# Side-chain replacements in a minibinder for a CheB-type methylesterase domain

The target is the CheB-type methylesterase domain of the protein-glutamate methylesterase/protein-glutamine glutaminase from Clostridium acetobutylicum: SSDSIEAVVIGASTGGPKALYKVITKFPKDMNVPVFVVQHMPVGFTKAFADRLNDNSAIEVKEATDGETYRKGVVYVAPGGYHMEVDSNSRIKLTKEPPIWGVRPAVDKLFISASKIFKSHIVSAVLTGMGKDGSNGTGIIKDNGGVTISESETTCVIYGMPKAAFETGKVDLVVPIDNVADEIIKIVRGL

The starting design is a minibinder of 64 residues: MSEEEKIKKMAEEIAEKLEKSDEDDDDEIDEEFYELFKDFKSADPFLLFEAFAEYLEEELRERR

Modelled complex:
């Protein structure tokens, strides 16, 4: 049997706002884990993106603030221009370390830091986007015993990031976008 | 040129680059994509990024 899941991490790029809307708006208000999201998006866009998701979701969604203690039942969106990581003191850490894959925020920065903290108690999802961001982190999450999801080619705007994740051989589930939220909820709840 | 026309043109150019590129170059195309959006004045990222994604998806479908 698996231990309870303690966090969800999600990454997306091109086509990601619609994909994330479909996923996050299905999350219940009483989601008993924090959810961390990287959408490749420049400075100046991520606050409005988070606010729009918040206005349309049962779950609270906000742009992350450096140093805040993360809470269960909240979705944290990485601010454009910063890498978002989680630390051992249950806090969010925003850094200006150089871009990875040419982007900041990078999915891999979130996934790798979260894997170190949550070990096997984590679910990851890599959704539509071009490039390879998220593939290294998916591999590390799986190596540490987490559950890994990639979006199905059939629903992606661009089957790049989920393809790269899948090709690591470290993806547990390939899921069409309309089913991703249900799969995540099921795994979080031990069903 | 309207923002909509700019987005359509961007989607056409990105689709063309993706057809001509190796998969190893896709991260550079992703970075170029975000640089282009820094100049847009729209405050609504859902309208901006979703319009781009819709035009790009249509372009890719028509090219396959």
């Amino acid at each position: 049997s698996s231990d309870s899941i303690e966090a969800v991490v999600i990454g997306a790029s091109t086509g990601g706002p619609k994909a994330l809307y479909k996923v996050i708006t299905k999350f219940p208000k009483d989601m008993n884990v924090p959810v961390f999201v990287v959408q490749h998006m420049p400075v100046g866009f991520t606050k409005a993106f988070a606010d729009r998701l918040n206005d349309n979701s049962a779950i609270e969604v906000k742009e992350a603030t450096d140093g805040e203690t993360y809470r269960k039942g909240v979705v944290y969106v990485a601010p454009g221009g910063y890498h978002m990581e989680v630390d051992s003191n249950s806090r969010i850490k925003l850094t200006k370390e150089p871009p990875i894959w040419g982007v900041r925020p990078a999915v891999d920065k979130l996934f790798i830091s979260a894997s170190k903290i949550f070990k096997s108690h984590i679910v990851s999802a890599v959704l539509t986007g071009m490039g390879k961001d998220g593939s290294n982190g998916t591999g590390i999450i799986k190596d540490n015993g987490g559950v890994t999801i990639s979006e199905s080619e059939t629903t992606c705007v661009i089957y790049g990031m989920p393809k790269a994740a899948f090709e690591t051989g470290k993806v547990d589930l390939v899921v069409p976008i309309d089913n991703v939220a249900d799969e995540i909820i099921k795994i979080v709840r031990g069903l | 040129m309207s923002e909509e026309e700019k987005i359509k043109k961007m989607a056409e150019e990105i689709a063309e680059k993706l057809e001509k590129s190796d998969e190893d170059d896709d991260d550079e195309i992703d970075e170029e994509f975000y640089e282009l959006f820094k100049d847009f004045k729209s405050a609504d990222p859902f309208l901006l990024f979703e319009a781009f994604a819709e035009y790009l998806e249509e372009e890719l479908r028509e090219r396959r």

The site combines loops and helices. Binder helix 2 lies against target loops carrying S13, H40 to P42, W101 and M130 to K132. Binder helix 3 runs from a largely nonpolar patch around target P17, F45 and F49 to the target loop carrying V157 and I158. All structures and binding effects here are computed, and none has been tested experimentally.

Each variant is made from, and compared with, the working design, meaning the best design so far.

## I14V and E23Q

Relative to the starting design, the predicted outcome for I14V with E23Q is a gain in binding. In binder helix 1, V14 rests against target M130, which I14 only grazed. Binder loop residue E23 paired with target K163 but also lay near the like charge of target E167. Neutral Q23 instead contacts target K132 and hydrogen-bonds to the backbone of target G160. Better packing or reduced repulsion could explain the gain, and both replacements are carried forward.

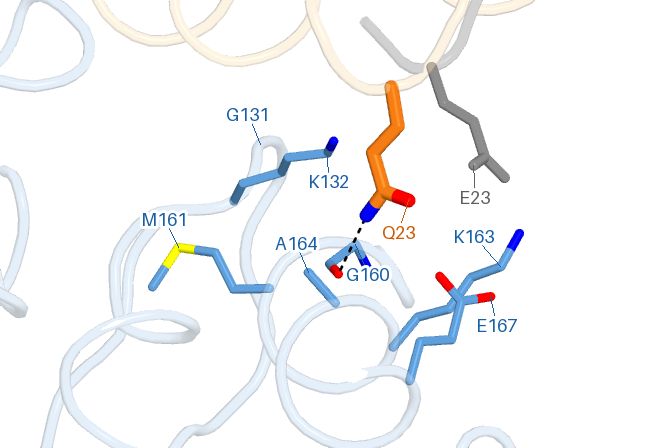
E23Q is shown near target K132, G160, K163 and E167, with the old side chain gray, the new one orange and target residues blue. Here and below, any dashes link polar atoms that lie close in one sampled model; a bond that most other predictions lack is treated as absent in the text.

## D30L and A53E

Predicted affinity declines with D30L and A53E. In binder helix 2, D30 hydrogen-bonds to target S13 and H40, whereas leucine offers only nonpolar contact with target V103 and M130. In helix 3, A53E trades packing against target V157 for contact with target T14 and a hydrogen bond to the G15 backbone. Losing the aspartate's bonds is a plausible cause, although this pair cannot separate the two effects.

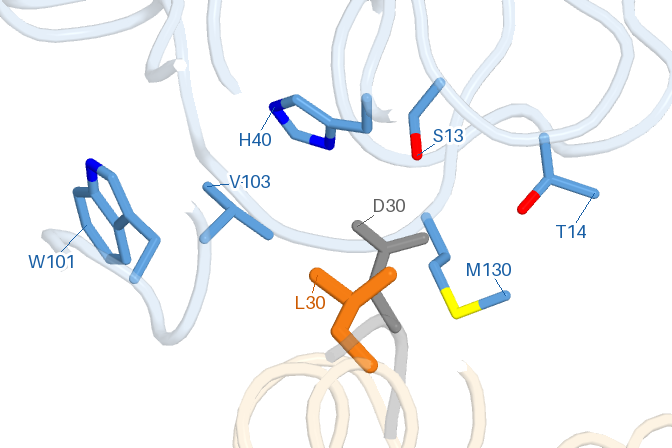
D30L is shown among target S13, H40, V103 and M130.

## D27I and E57H

The variant carrying D27I and E57H is modelled as strongly destabilizing for binding. D27, in binder helix 2, lies against target W101 and G131 and hydrogen-bonds to the target backbone at K132 and D133. Isoleucine cannot make these bonds and scarcely reaches the target, and the salt bridge from binder D24 to target K132 also disappears. Since H57 in helix 3 keeps the contact with target V157, position 27 is the likelier cause.

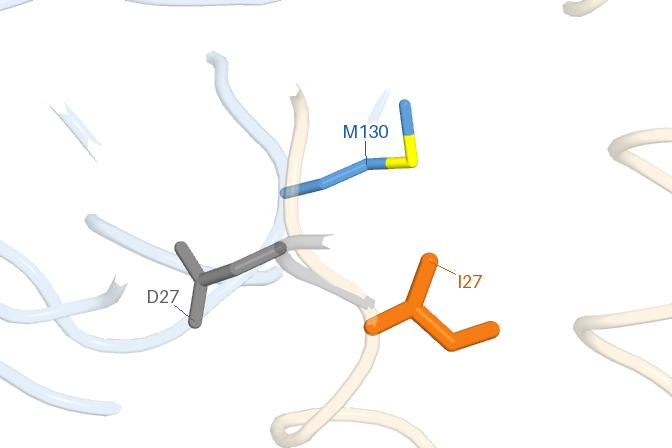
D27I is shown near target M130, with the old binder superimposed on the new pose.

## D26Q and K38Q

In essence, D26Q with K38Q leaves predicted binding where it was. Both lie in binder helix 2 and keep their respective target partners, M130 and P42. Q26 adds a hydrogen bond to the backbone of target G131, and binder L18 reaches target M130, but these additions bring no clear benefit and the pair is not retained.

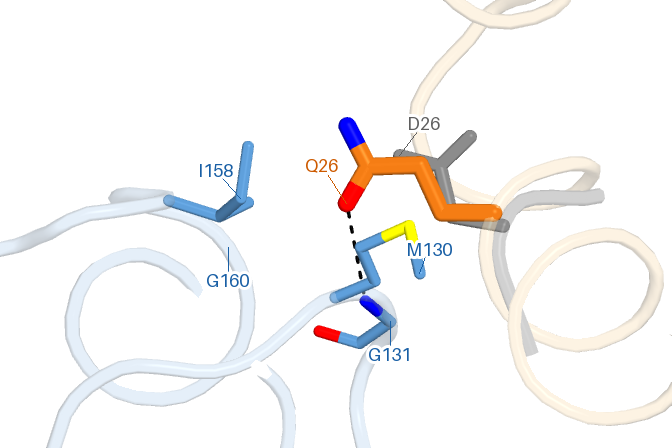
D26Q is shown beside target M130, G131, I158 and G160.

## D27N and Y34R

Against the working design, the computed result for D27N with Y34R is a loss of binding. N27 keeps target W101 and the bond to the K132 backbone but loses target G131 and D133. R34, also in helix 2, touches target H40, M41 and P42 as tyrosine did. An amide may suit the target's backbone groups less well than a carboxylate, though the arginine's charge could also contribute.

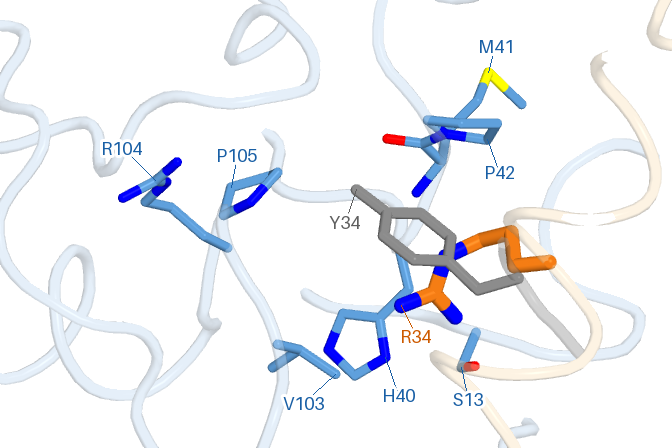
Y34R is shown with target H40, M41, P42, V103 and R104.

## F33E and L60E

Expected affinity falls steeply with F33E and L60E. Binder F33 in helix 2 only brushes target T14, and L60 in helix 3 only brushes target V157 and I158. The variant cannot be placed reliably on the target, so no new contacts explain the result. Putting charges at two hydrophobic positions may disturb the binder's own packing.

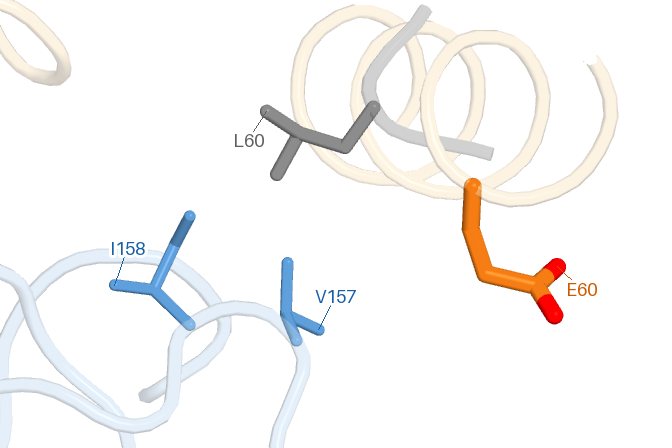
L60E is shown near target V157 and I158, with the variant superimposed on the earlier design's pose.

## D24I and D26I

The combination of D24I and D26I is predicted to destabilize the complex severely. In the working design, loop residue D24 forms a salt bridge with target K132, and D26 touches target M130. The variant's binding position is uncertain. Isoleucine cannot form that bridge, and two branched nonpolar residues may be ill suited to the entry into helix 2.

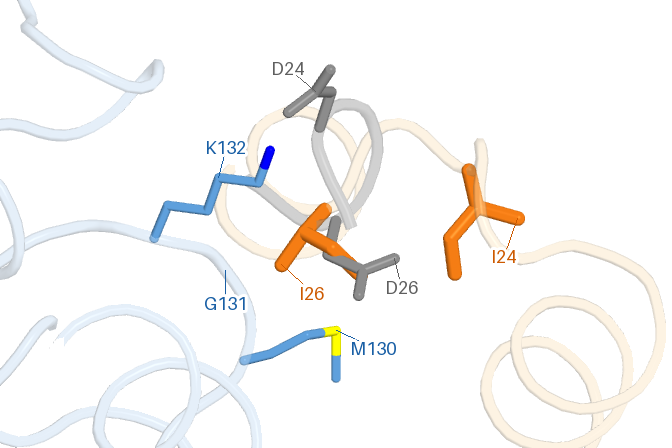
D24I and D26I are shown with target M130, G131 and K132.

## D30S and F46E

Together, D30S and F46E push predicted binding sharply downward. F46 in binder helix 3 ordinarily sits among target P17, Y21, F49, R52 and L53, a mostly hydrophobic setting that should disfavor glutamate. Serine may also be too short to reproduce the bonds from D30 to target S13 and H40. No dependable arrangement emerges for this variant, and either replacement could be responsible.

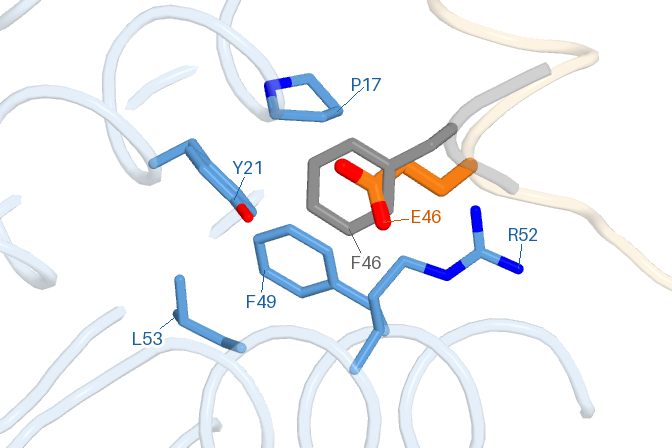
F46E is shown among target P17, Y21, F49, R52 and L53.

## D27K

For D27K alone, the predicted outcome is a large loss of binding. Lysine finds no stable partner in place of the aspartate's contacts with target W101 and G131 to D133. Binder D30 also loses its bonds to target S13 and H40. Taken with the isoleucine and asparagine variants, this suggests that position 27 needs a short, negatively charged hydrogen-bond acceptor, which may help seat helix 2.

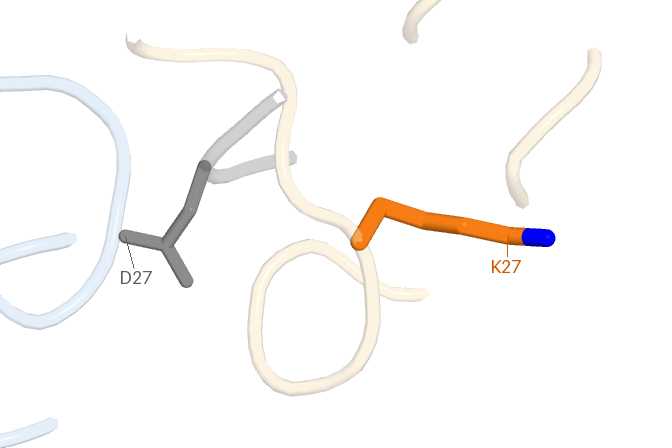
D27K is shown with the old binder superimposed on the new pose and no target residue near enough to draw.

## F33V

Computed affinity improves greatly with F33V. Where phenylalanine only skimmed target T14, valine packs against target M130. Binder L18, Y34 and F37 gain contacts with target M130, V103 and P42, respectively, while Q23 releases target K132 and G160, and Y34 leaves target H40. A smaller side chain that stays nonpolar, unlike the earlier glutamate, may let helix 2 settle more favorably. This variant becomes the working design.

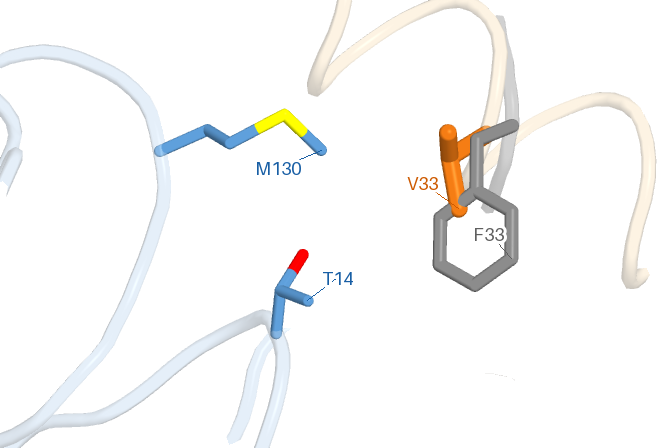
F33V is shown with target T14 and M130.

## L56W

The L56W replacement is modelled as highly destabilizing for binding. Leucine in binder helix 3 rests on target I158, whereas the tryptophan variant has no well-defined placement. The bulky ring may not fit there, although no contacts are available to confirm a clash.

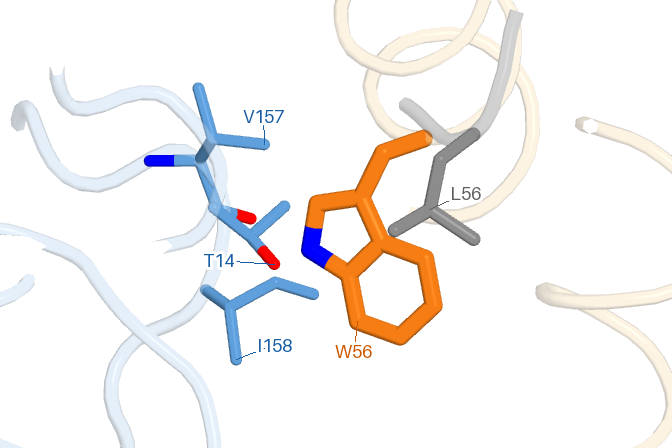
L56W is shown near target T14, V157 and I158, with the variant superimposed on the earlier design's pose.

## D30L

By itself, D30L drives expected binding far lower. Leucine touches target H40, V103 and M130 but forfeits the hydrogen bonds to target S13 and H40. Binder V14 and L18 also leave target M130, and renewed contacts from binder Q23 do not compensate. The isolated replacement supports the inference that the aspartate's polar bonds matter more than added hydrophobic surface.

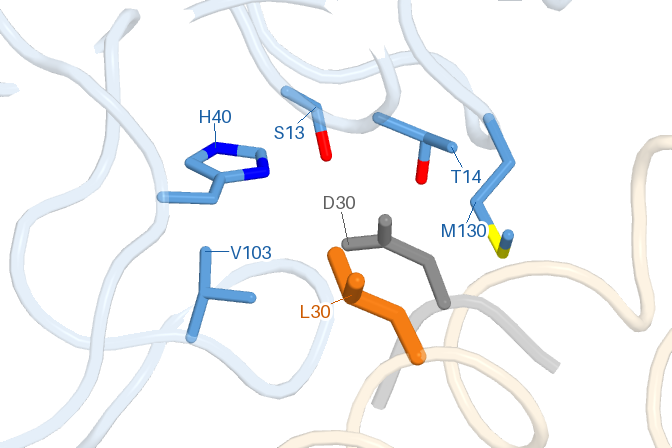
D30L is shown with target S13, T14, H40, V103 and M130.

## D26Q and Y34L

Compared with the working design, D26Q with Y34L yields no clear predicted gain or loss. Q26 again bonds to the backbone of target G131. L34 touches target H40, giving up the tyrosine's contacts with target M41, P42 and V103 and its bond to the R104 backbone, while binder Q23 regains target K132 and G160. These changes may offset one another, and neither replacement is kept.

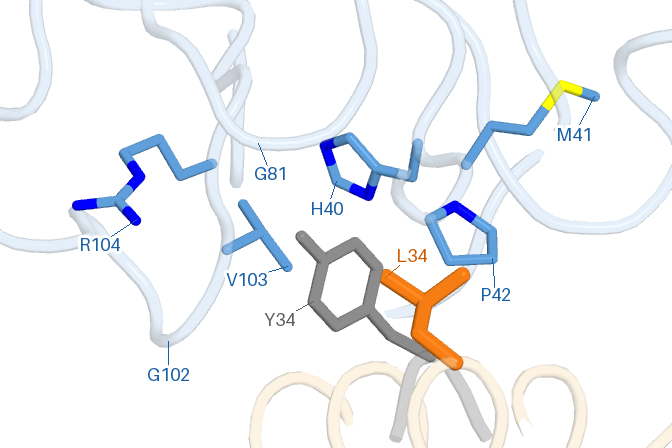
Y34L is shown among target H40, M41, P42, V103 and R104.

## E50L

Predicted affinity with E50L hardly departs from that of the working design. Leucine in helix 3 makes fuller contact with target K18 than glutamate did, but binder P45 loses target M41 and F49, and binder F46 loses target L53. The local gain may be cancelled by looser packing nearby, and E50 stays.

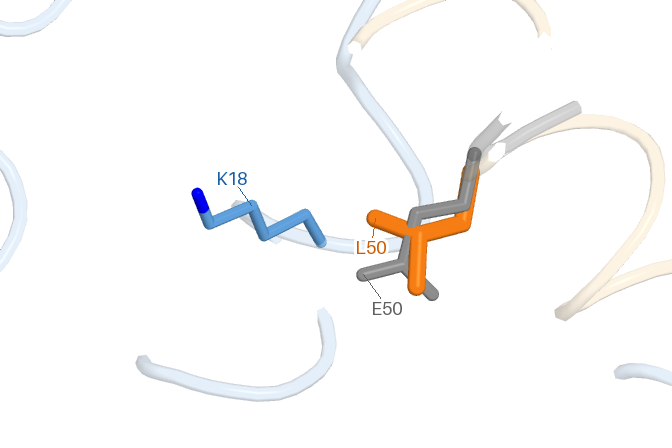
E50L is shown beside target K18.

## E57M

The E57M replacement is computed to be about neutral for binding and is not adopted. Methionine in helix 3 lies against target V157 as glutamate did, suggesting that this contact does not depend on charge.

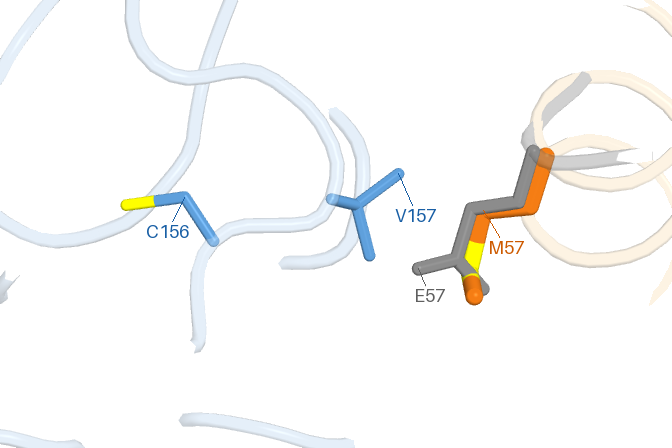
E57M is shown beside target C156 and V157.

## The design carrying I14V, E23Q and F33V

The best design overall is predicted to bind far better than the start, and its interface is modelled with confidence.

Its sequence is: MSEEEKIKKMAEEVAEKLEKSDQDDDDEIDEEVYELFKDFKSADPFLLFEAFAEYLEEELRERR

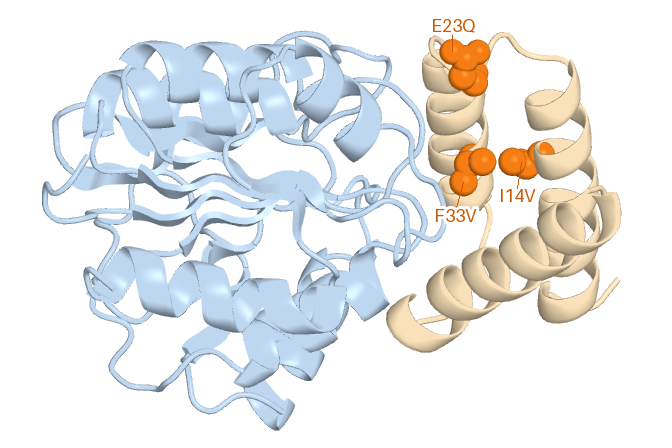
The whole final complex is shown with the target pale blue, the binder pale orange and the side chains that differ from the start as orange spheres.

## What the target asks of a binder

The predictions favor aspartate at binder positions 27 and 30, the first bonding to the target backbone at K132 and the second to target S13 and H40. They also favor aliphatic side chains around target M130, supplied by binder V14, L18, I29 and V33, with the clearest evidence for valine at 33.

Along helix 3, binder P45, F46, L48 and F49 cover the target's nonpolar helical patch, and L56 meets target I158. Hydrophobic residues appear suitable here, although of these only position 56 is varied alone. Binder positions 26, 34, 38, 50 and 57 accept certain replacements without a predicted benefit.

The predictions argue against lysine at 27, leucine at 30 and tryptophan at 56. Paired replacements add less certain warnings against negative charge at 33, 46 or 60 and isoleucine at 24 and 26. Extra contacts alone are a poor guide, and the favored binder keeps its two anchoring aspartates while fitting compact nonpolar side chains around target M130.